# Notebook: a three-helix minibinder on a Peptidase C51 domain

The target was a Peptidase C51 domain-containing protein from the Parcubacteria group, possibly only one domain of it. Structures and binding outcomes alike were computed here; nothing was measured.

Target: MHSVLREEGYPVAMLATLLAFIEGSIGSKQYLRLYVQVQQDDQLTHKDVIDNGRFPCALFTSCHLTIMGLLMNGVHTNVTETVEDLYASGWYEIDEPTPGAVVLWAPKMASDEKPHRHIGFVLDDIHAVSTDGVTGRPTKHHVTYGETNGIPNRLIEAFFFHRLLCQ

Starting design: MLTPEQQRLKELAADVARELRYMREANRTGSPDAISEAQLERMVERLKRRYGPDFARFLDEELQ

Computed backbone of the complex, before any changes:
Amino acid sequence: MHSVLREEGYPVAMLATLLAFIEGSIGSKQYLRLYVQVQQDDQLTHKDVIDNGRFPCALFTSCHLTIMGLLMNGVHTNVTETVEDLYASGWYEIDEPTPGAVVLWAPKMASDEKPHRHIGFVLDDIHAVSTDGVTGRPTKHHVTYGETNGIPNRLIEAFFFHRLLCQ
Amino acid sequence: MLTPEQQRLKELAADVARELRYMREANRTGSPDAISEAQLERMVERLKRRYGPDFARFLDEELQ
């Protein structure tokens, strides 16, 4: 979807609306679980692929983008598929934090002893919103989680932006 | 002798290198969450471009 959303004959202010959705989601438990149906023998069971709030960042990011019509292939539960869908949906890389951009952080060892990339949204030149690694809830924080000796505490791999967010 | 900034960049490069080695091994074993080699190379290029020549040198030394 790349057409401008409309309401009551007026185009939706895409950036302002996306930022309002992101702000409104702060603290929400909405992203802690997503169940899939698994067929095993003659039983249908549910499996939580977010692992009780352990890996909600892709779900959080792709849910907002899907609601805004900015992703073609829907909601994702992993970062790699989300990034692939960003490109398929007309997102492009930018060099600097811009409000409404998607930020992709470099991998970091997580509590499951595996490296995980992390993804979220830029609010302004120094703040982001992404799901907290302990609570699984969206939280507002510094875009690099602070600095040590002038160096970001977490490295940023990329920022992405979309033409429909240009005001 | 490294400055405090360079020492921090060296530590981060070592962390990234460890994560990349893990991800390349997961890719080799066919993990469903594996990141392709092309995507890993893209990640390295992005990080080197963003964090400068000292970081890039430290990362190359780790990945040799």
């Amino acid at each position: 979807m790349h057409s401008v959303l409309r309401e009551e004959g007026y185009p939706v202010a895409m950036l302002a609306t996306l930022l309002a959705f992101i702000e409104g989601s702060i603290g929400s438990k909405q992203y802690l679980r997503l169940y899939v149906q698994v067929q095993q023998d003659d039983q249908l069971t549910h499996k939580d692929v977010i692992d009780n709030g352990r890996f909600p960042c892709a779900l959080f990011t792709s849910c907002h983008l899907t609601i805004m019509g900015l992703l073609m292939n829907g909601v994702h539960t992993n970062v790699t598929e989300t990034v692939e869908d960003l490109y398929a949906s007309g997102w492009y890389e930018i060099d600097e934090p811009t409000p409404g951009a998607v930020v992709l952080w470099a991998p970091k060892m997580a509590s499951d002893e595996k490296p995980h990339r992390h993804i979220g949204f830029v609010l302004d030149d120094i703040h982001a919103v992404s799901t907290d690694g302990v609570t699984g809830r969206p939280t507002k924080h510094h875009v690099t989680y602070g600095e040590t000796n002038g160096i970001p505490n977490r490295l940023i791999e990329a920022f992405f932006f979309h033409r429909l967010l240009c005001q | 002798m490294l400055t405090p900034e360079q020492q921090r960049l060296k530590e981060l490069a070592a962390d990234v290198a460890r994560e990349l080695r893990y991800m390349r091994e997961a890719n080799r074993t066919g993990s469903p969450d594996a990141i392709s080699e092309a995507q890993l190379e893209r990640m390295v290029e992005r990080l080197k471009r963003r964090y400068g020549p000292d970081f890039a040198r430290f990362l190359d030394e780790e990945l040799q």

The binder was a 64-residue bundle of three helices, of which the first two did most of the work. Helix 1 ran along the target loop T148 to I151, with P4 on N149 and E5, R8 and L9 on I151, then crossed to L155 through L12. Further along, E19, Y22 and M23 met the target around P107, M109, K114 and P115.

Helix 2 was more charged. R46 formed salt bridges with the target's E93 and E157 and an H-bond to Y87, though it also lay close to the like-charged R117. R49 paired with E93, the R50 side chain H-bonded to the backbone of D95 and I156, and the Y51 side chain H-bonded to the backbone of I156. M43 and L47 packed between these polar contacts, and F55 on helix 3 covered L155. This design was the first running best.

## 1. R46L, L47F, R50Q

All three mutations fell on helix 2. R46 held E93 and E157, L47 packed on A106 and E157, and R50 reached the backbone of D95 and I156 while resting on I156 and F159.

In terms of binding, the triple mutant was predicted to be a large step backward from the running best, which stayed as it was. The model settled on no reliable placement, so new contacts could not be read. A likely factor was the loss of two positive charges beside an acidic patch of the target.

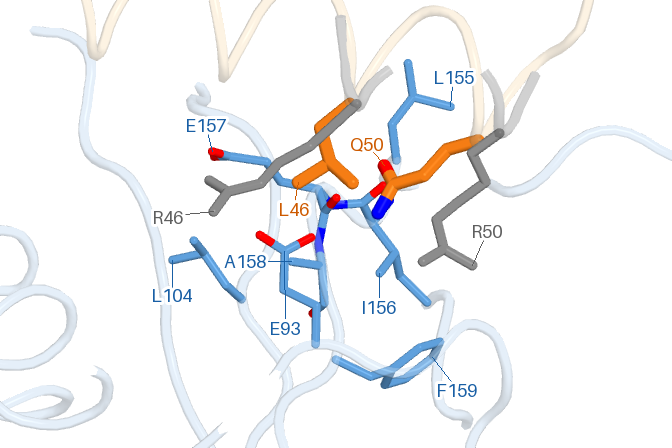
R46L and R50Q laid onto the earlier design's pose, near target residues E93, E157 and F159; the old side chains are gray, the new ones orange and the target's residues blue. Each close-up shows one of several predicted models, with close polar atoms joined by dashes; the description keeps to bonds found in a majority of the models.

## 2. M43L, R46Y, L47A

The starting design was mutated again on helix 2. M43 packed on P107, R117 and E157; R46 and L47 had the roles described above.

This variant was predicted to be a far weaker binder than the running best, and was not carried forward. Its pose was too uncertain to give new contacts. Tyrosine is aromatic and polar but carries no positive charge, so it probably could not replace R46 opposite E93 and E157.

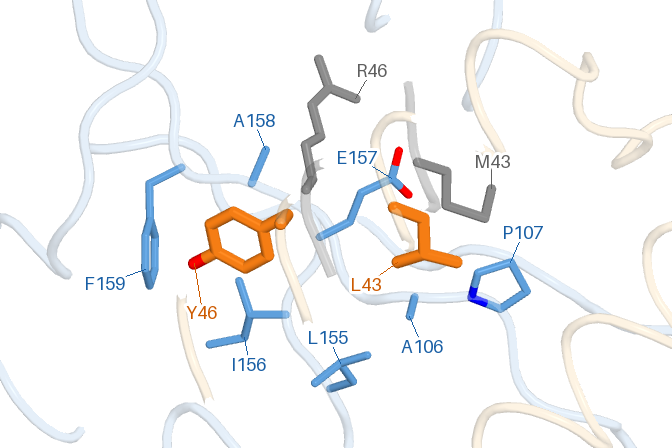
R46Y and M43L, with target residues A106, P107, E157 and F159.

## 3. P4K, M43L, R46Y

M43L and R46Y returned, this time with P4K at the start of helix 1, where P4 packed on N149. L47 kept its leucine.

For this mutant, the model expected binding to fall by a wide margin, and the starting design remained the running best. Again no dependable interface emerged. Since L47 was intact, L47A was evidently not required for a loss of this size; the missing charge at R46 remained a plausible contributor, with P4K and M43L unresolved.

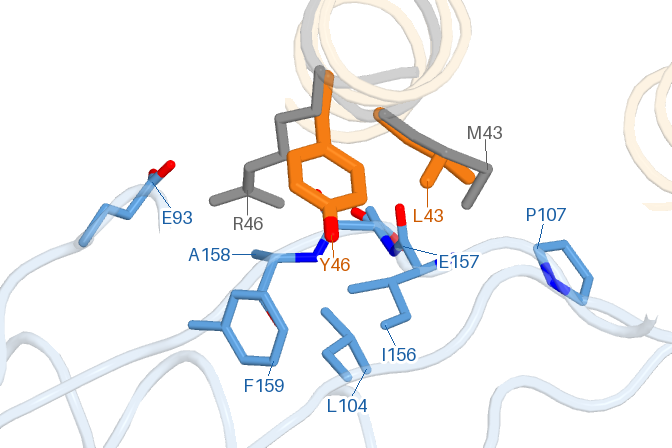
R46Y and M43L laid onto the earlier design's pose, with target residues E93, P107, E157 and F159.

## 4. L12V, D33V, F55Y

These mutations were spread over the binder. L12 on helix 1 and F55 on helix 3 both packed on L155, while D33, in the loop between helices 1 and 2, had no steady target contact.

The computed call was binding up, and this mutant became the running best. V12 touched I151 as well as L155, V33 now lay against K114, and Y55 kept its place on L155. E19 also gained contact with K108. The added nonpolar contact may have helped, but the three mutations were not separated.

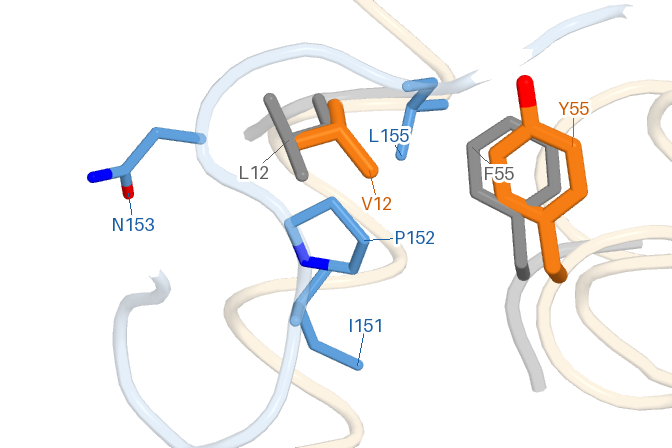
L12V and F55Y, with target residues I151, P152, N153 and L155.

## 5. E19V, R49W, Y51F

In the new running best, E19 lay against P107, K108, M109 and P115, R49 was only lightly in touch with E93, and Y51 packed on P152 and L155 while its side chain H-bonded to the backbone of I156.

In terms of binding, this was predicted to be a large step backward from the running best, which was kept. V19 held all four of its neighbors, W49 moved onto D95, and F51 still packed but had lost its H-bond. V33 also lost K114. Contact at position 19 was therefore not enough; valine's lack of a negative charge near K108 may have mattered.

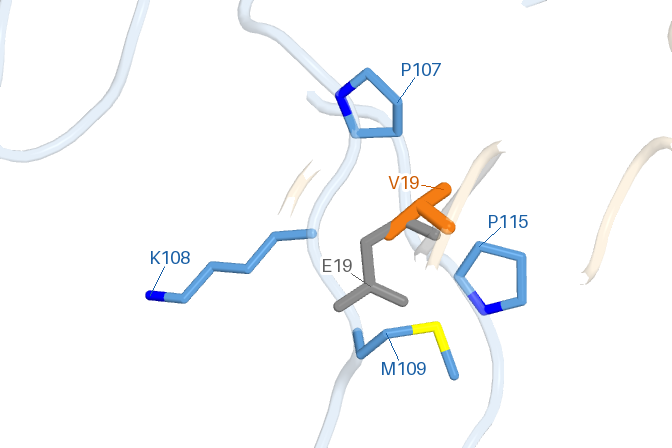
E19V, with target residues P107, K108, M109 and P115.

## 6. V12R, Q39A, R46Y

V12 sat on I151 and L155, Q39 at the start of helix 2 packed on T80, and R46 held its acidic partners.

The variant was predicted to be a far weaker binder than the running best, so nothing was carried forward. The model found no trustworthy pose. V12R would put a long, charged side chain where the target offered the nonpolar I151 and L155, a probable mismatch, but R46Y was present too and the shares could not be divided.

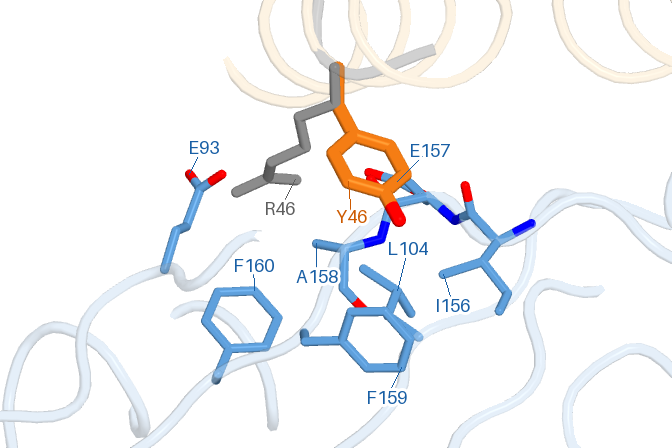
R46Y laid onto the earlier design's pose, with target residues E93, E157, F159 and F160.

## 7. E19L, Q39I, R50V

Three polar residues became nonpolar: E19 near K108, Q39 on T80, and R50, whose side chain H-bonded to the backbone of D95 and I156.

For this mutant, the model expected binding to fall steeply, and the running best stood. No new contacts could be assigned with confidence. Valine's side chain cannot form H-bonds, so the loss of R50's polar contacts was one likely cause among three candidates.

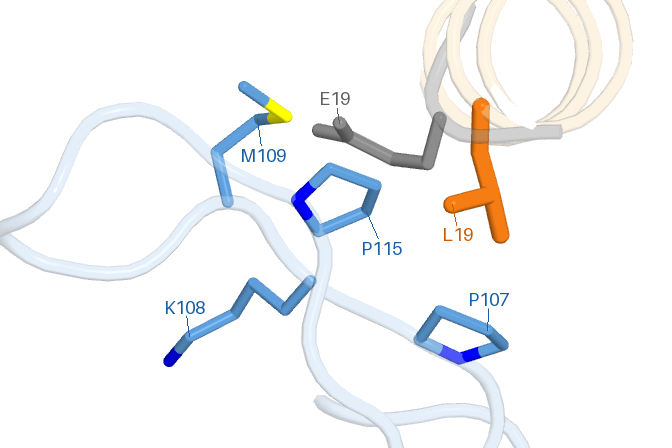
E19L, with target residues P107, K108, M109 and P115.

## 8. R8Y, Q39T, R46M

R8 on helix 1 packed on T148 and I151, Q39 on T80, and R46 on E157 in addition to its salt bridges.

The computed call was binding down, and strongly so; the running best was unchanged. Here the interface could be read. Y8 kept both of R8's neighbors, T39 made only slight contact with R117, and M46 still packed on E157 but formed no salt bridge. L47 gained L155. Methionine can fill space but brings no charge, which probably left E93 and E157 unpaired.

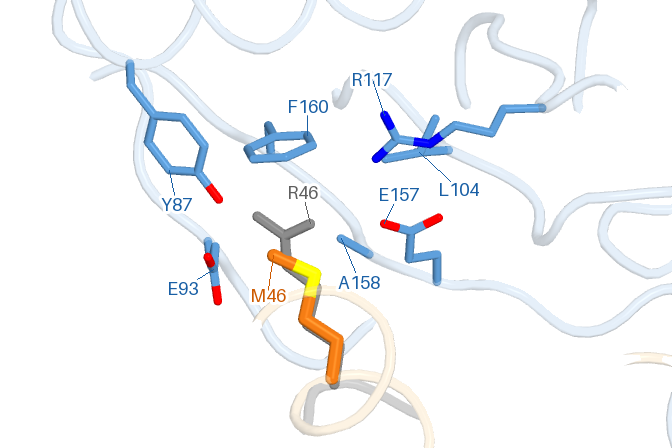
R46M, with target residues Y87, E93, R117 and E157.

## 9. R46A, L47A, Y51W

All three positions were on helix 2: R46 with E93 and E157, L47 on A106 and E157, and Y51 on P152 and L155 with its H-bond to the backbone of I156.

In terms of binding, this was predicted to be a large step backward from the running best, which was retained. The predicted pose was unreliable. Alanine removed both the charge and most of the bulk at R46, a reasonable partial explanation, though L47A and Y51W could each have added to the loss.

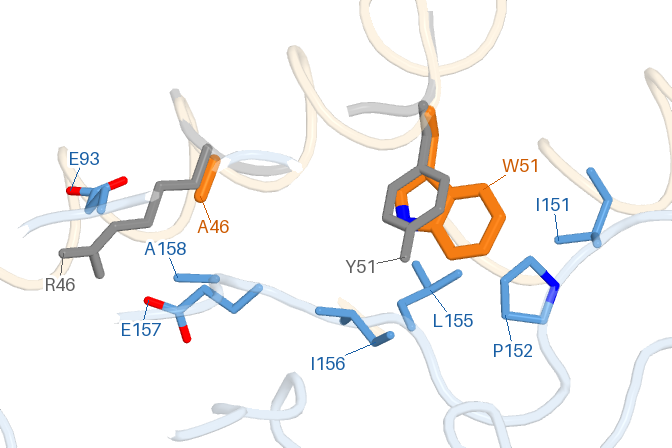
R46A and Y51W laid onto the earlier design's pose, with target residues E93, P152, I156 and E157.

## 10. M43S, R46A, R50M

M43 packed on P107, R117 and E157, with R46 and R50 making the polar contacts already described.

This variant was predicted to be a far weaker binder than the running best, which stayed in place. S43 H-bonded to E157, A46 still lay against E157, and M50 made only glancing contacts. Elsewhere, L20 gained P107, while E19 lost K108 and V33 lost K114. With both arginines gone, the salt bridges and the H-bonds to the target backbone had disappeared, probably a heavier loss than the one new H-bond could offset.

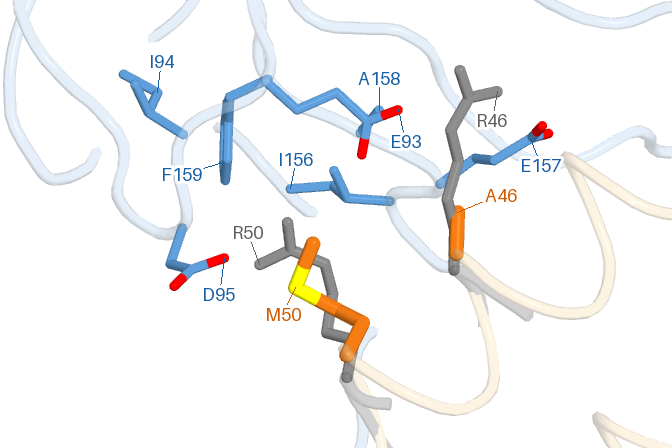
R46A and R50M, with target residues E93, D95, I156, E157 and F159.

## 11. Q39T, R46Y

Only two positions changed: Q39, packed on T80, and R46, bound to E93 and E157.

For this pair, the model expected binding to fall sharply, and the running best was kept. No firm pose came out of the prediction. This was the narrowest test of R46Y so far, and it again fit a need for positive charge, although Q39T kept it from being a clean one.

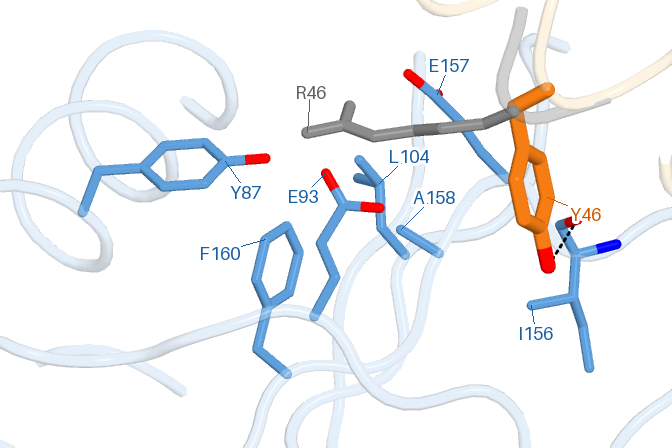
R46Y, with target residues Y87, E93, E157 and F160.

## 12. E5D, Y51F

E5 on helix 1 packed on I151. Y51 packed on P152 and L155, and its side chain H-bonded to the backbone of I156.

The computed call was binding down by a large margin, so the running best did not change. The new contacts were too uncertain to interpret. Phenylalanine keeps the aromatic ring but lacks the hydroxyl, so the lost H-bond was a likely factor; E5D, which shortened the side chain but kept its charge, could not be ruled out.

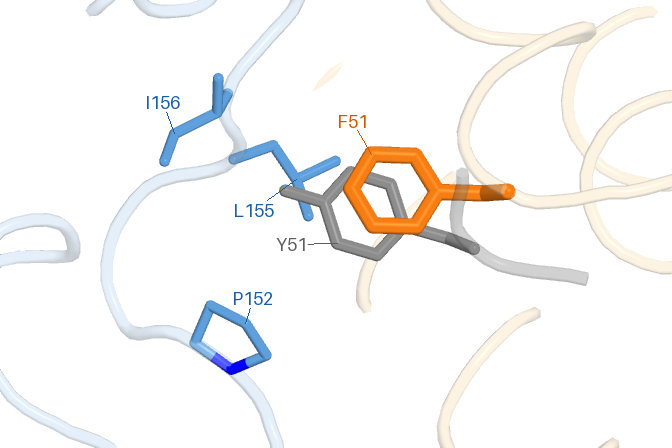
Y51F, with target residues P152, L155 and I156.

## 13. A17L, Q39A, Y55F

A17 on helix 1 had no steady target contact. Q39 packed on T80 and Y55 on L155. Y55F restored the starting residue at that position.

In terms of binding, the mutant was predicted to be a large step backward from the running best, which remained in force. No settled interface was available, and the modest contacts of the old residues did not explain so large a drop.

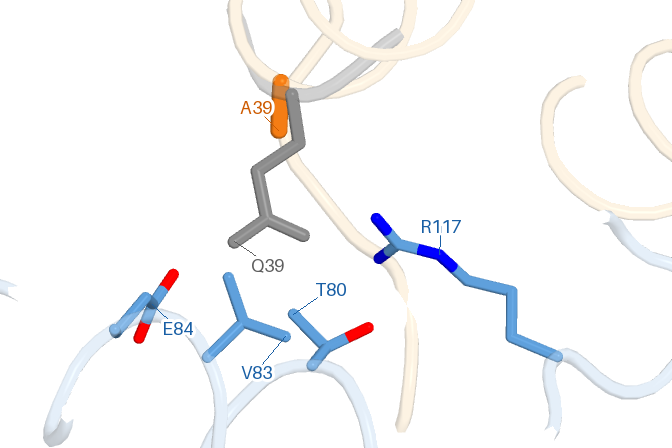
Q39A laid onto the earlier design's pose, with target residues T80, V83, E84 and R117.

## 14. E19N, Y51L

E19 lay against P107, K108, M109 and P115, and Y51 held P152, L155 and the backbone of I156.

The variant was predicted to be a weaker binder than the running best, and was set aside. N19 H-bonded to the backbone of P107 and touched P115, but lost K108 and M109. L51 kept only L155. Asparagine is neutral and leucine cannot form the old H-bond, so either mutation may have contributed.

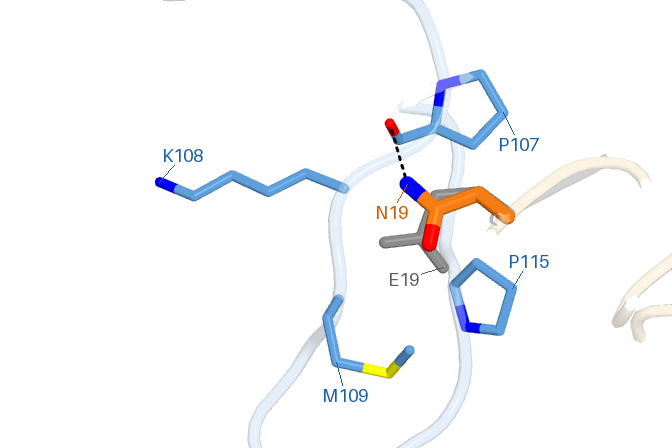
E19N, with target residues P107, K108, M109 and P115.

## 15. E5R, A34G

E5 packed on I151 near the start of helix 1; A34, in the loop before helix 2, had no steady target contact.

For this pair, the model expected binding to rise, and the mutant became the running best. R5 still packed on I151, G34 still touched nothing, and E19 lost K108. These contacts did not explain the gain.

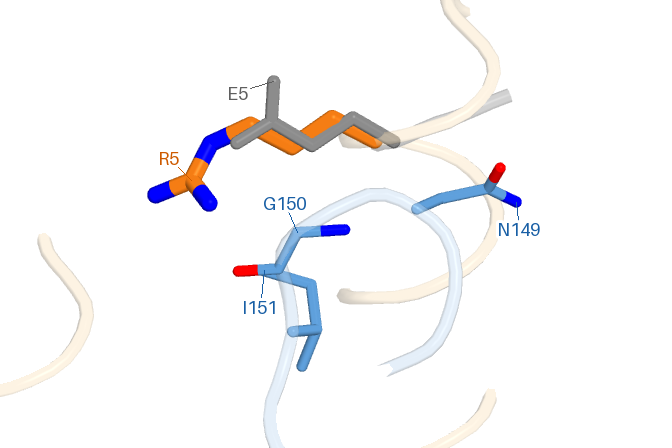
E5R, with target residues N149, G150 and I151.

## 16. V16I, Q39D, L40A

V16 on helix 1 only brushed A106 and L155. Q39 packed on T80 and H-bonded to E84, while its neighbor L40 had no steady target contact.

The computed call was binding up, and this mutant became the running best. D39 formed a salt bridge with R117, I16 added a faint contact with P107, and A40 remained off the target. V12 lost I151, E19 lost M109 and M23 lost R117. The new pairing of opposite charges was a plausible source of the gain, though V16I and L40A came with it.

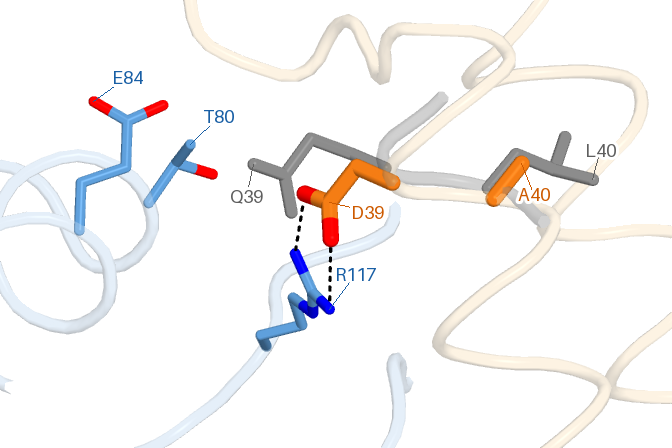
Q39D and L40A, with target residues T80, E84 and R117.

## 17. L9I, D39N, R46H

L9 packed on I151, D39 was paired with R117, and R46 with E93 and E157.

In terms of binding, this was predicted to be a step backward from the running best, which was retained. I9 stayed on I151, N39 made only weak contact with T80 and E84, and H46 kept an H-bond to E93 and its packing on E157. Several contacts were gained elsewhere, but R5 lost its H-bond to the backbone of G150. Weaker charge pairing at positions 39 and 46 probably outweighed the gains.

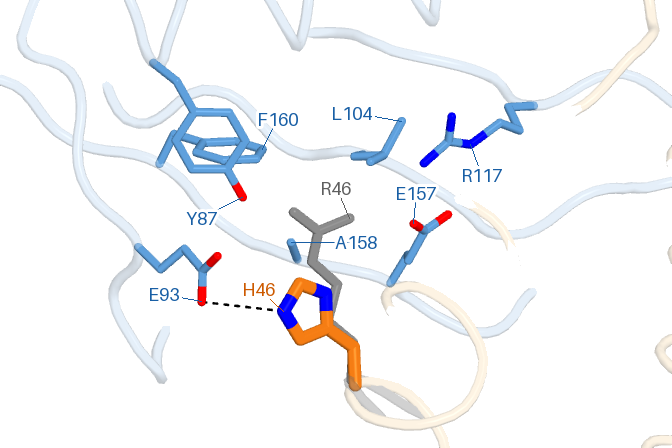
R46H, with target residues Y87, E93, R117 and E157.

## 18. T3S, R5E

T3, ahead of helix 1, had no steady target contact. R5 packed on I151, and its side chain H-bonded to the backbone of G150. R5E restored the starting residue.

The variant was predicted to be about the same as the running best in binding, so the running best stayed. E5 kept I151 but not the H-bond, S3 made no steady contact, and M23 gained R117. The H-bond from R5 was apparently worth little overall, unless another change masked its loss.

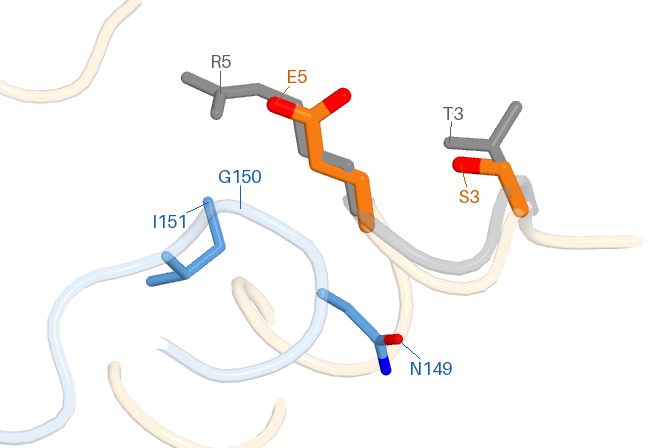
R5E and T3S, with target residues N149, G150 and I151.

## The design that stood at the end

The overall best was the mutant from entry 16, predicted to bind far better than the starting design. It carried L12V, D33V, F55Y, E5R, A34G, V16I, Q39D and L40A.

Final design: MLTPRQQRLKEVAADIARELRYMREANRTGSPVGISEADAERMVERLKRRYGPDYARFLDEELQ

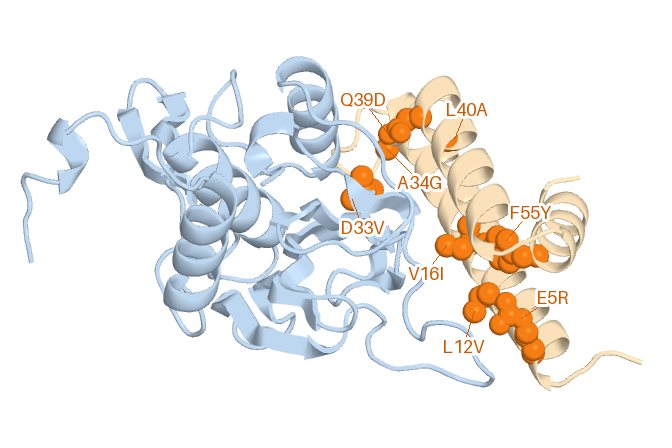
The whole final complex, with the target in pale blue, the binder in pale orange and the side chains that differ from the start as orange spheres.

## What this target wants from a binder

The predictions favor a positively charged helix 2 facing the target's E93, D95 and E157. Position 46 gave the most consistent signal: tyrosine, leucine, methionine, alanine and histidine all came with losses, always alongside other mutations. Packing on E157 survived in some of these mutants, so a long side chain with a full positive charge looks better than bulk alone. Arginine also looks best at position 50, where glutamine, valine and methionine all accompanied large losses.

Position 51 favors tyrosine, which joins an aromatic face to an H-bond with the backbone of I156; phenylalanine, tryptophan and leucine each appeared in weaker mutants. Position 19 favors glutamate near K108, since valine, leucine and asparagine did no better. At position 39, aspartate can pair with R117, while neutral replacements came with losses.

Around I151 and L155, the contacts suit modest nonpolar residues such as L9 and V12, with Y55 at the edge; a charge at position 12 is best avoided. M43 and L47 are worth keeping, though their replacements were never tested apart from changes at R46. Position 5 looks tolerant, as arginine and glutamate came out about equal in the final background.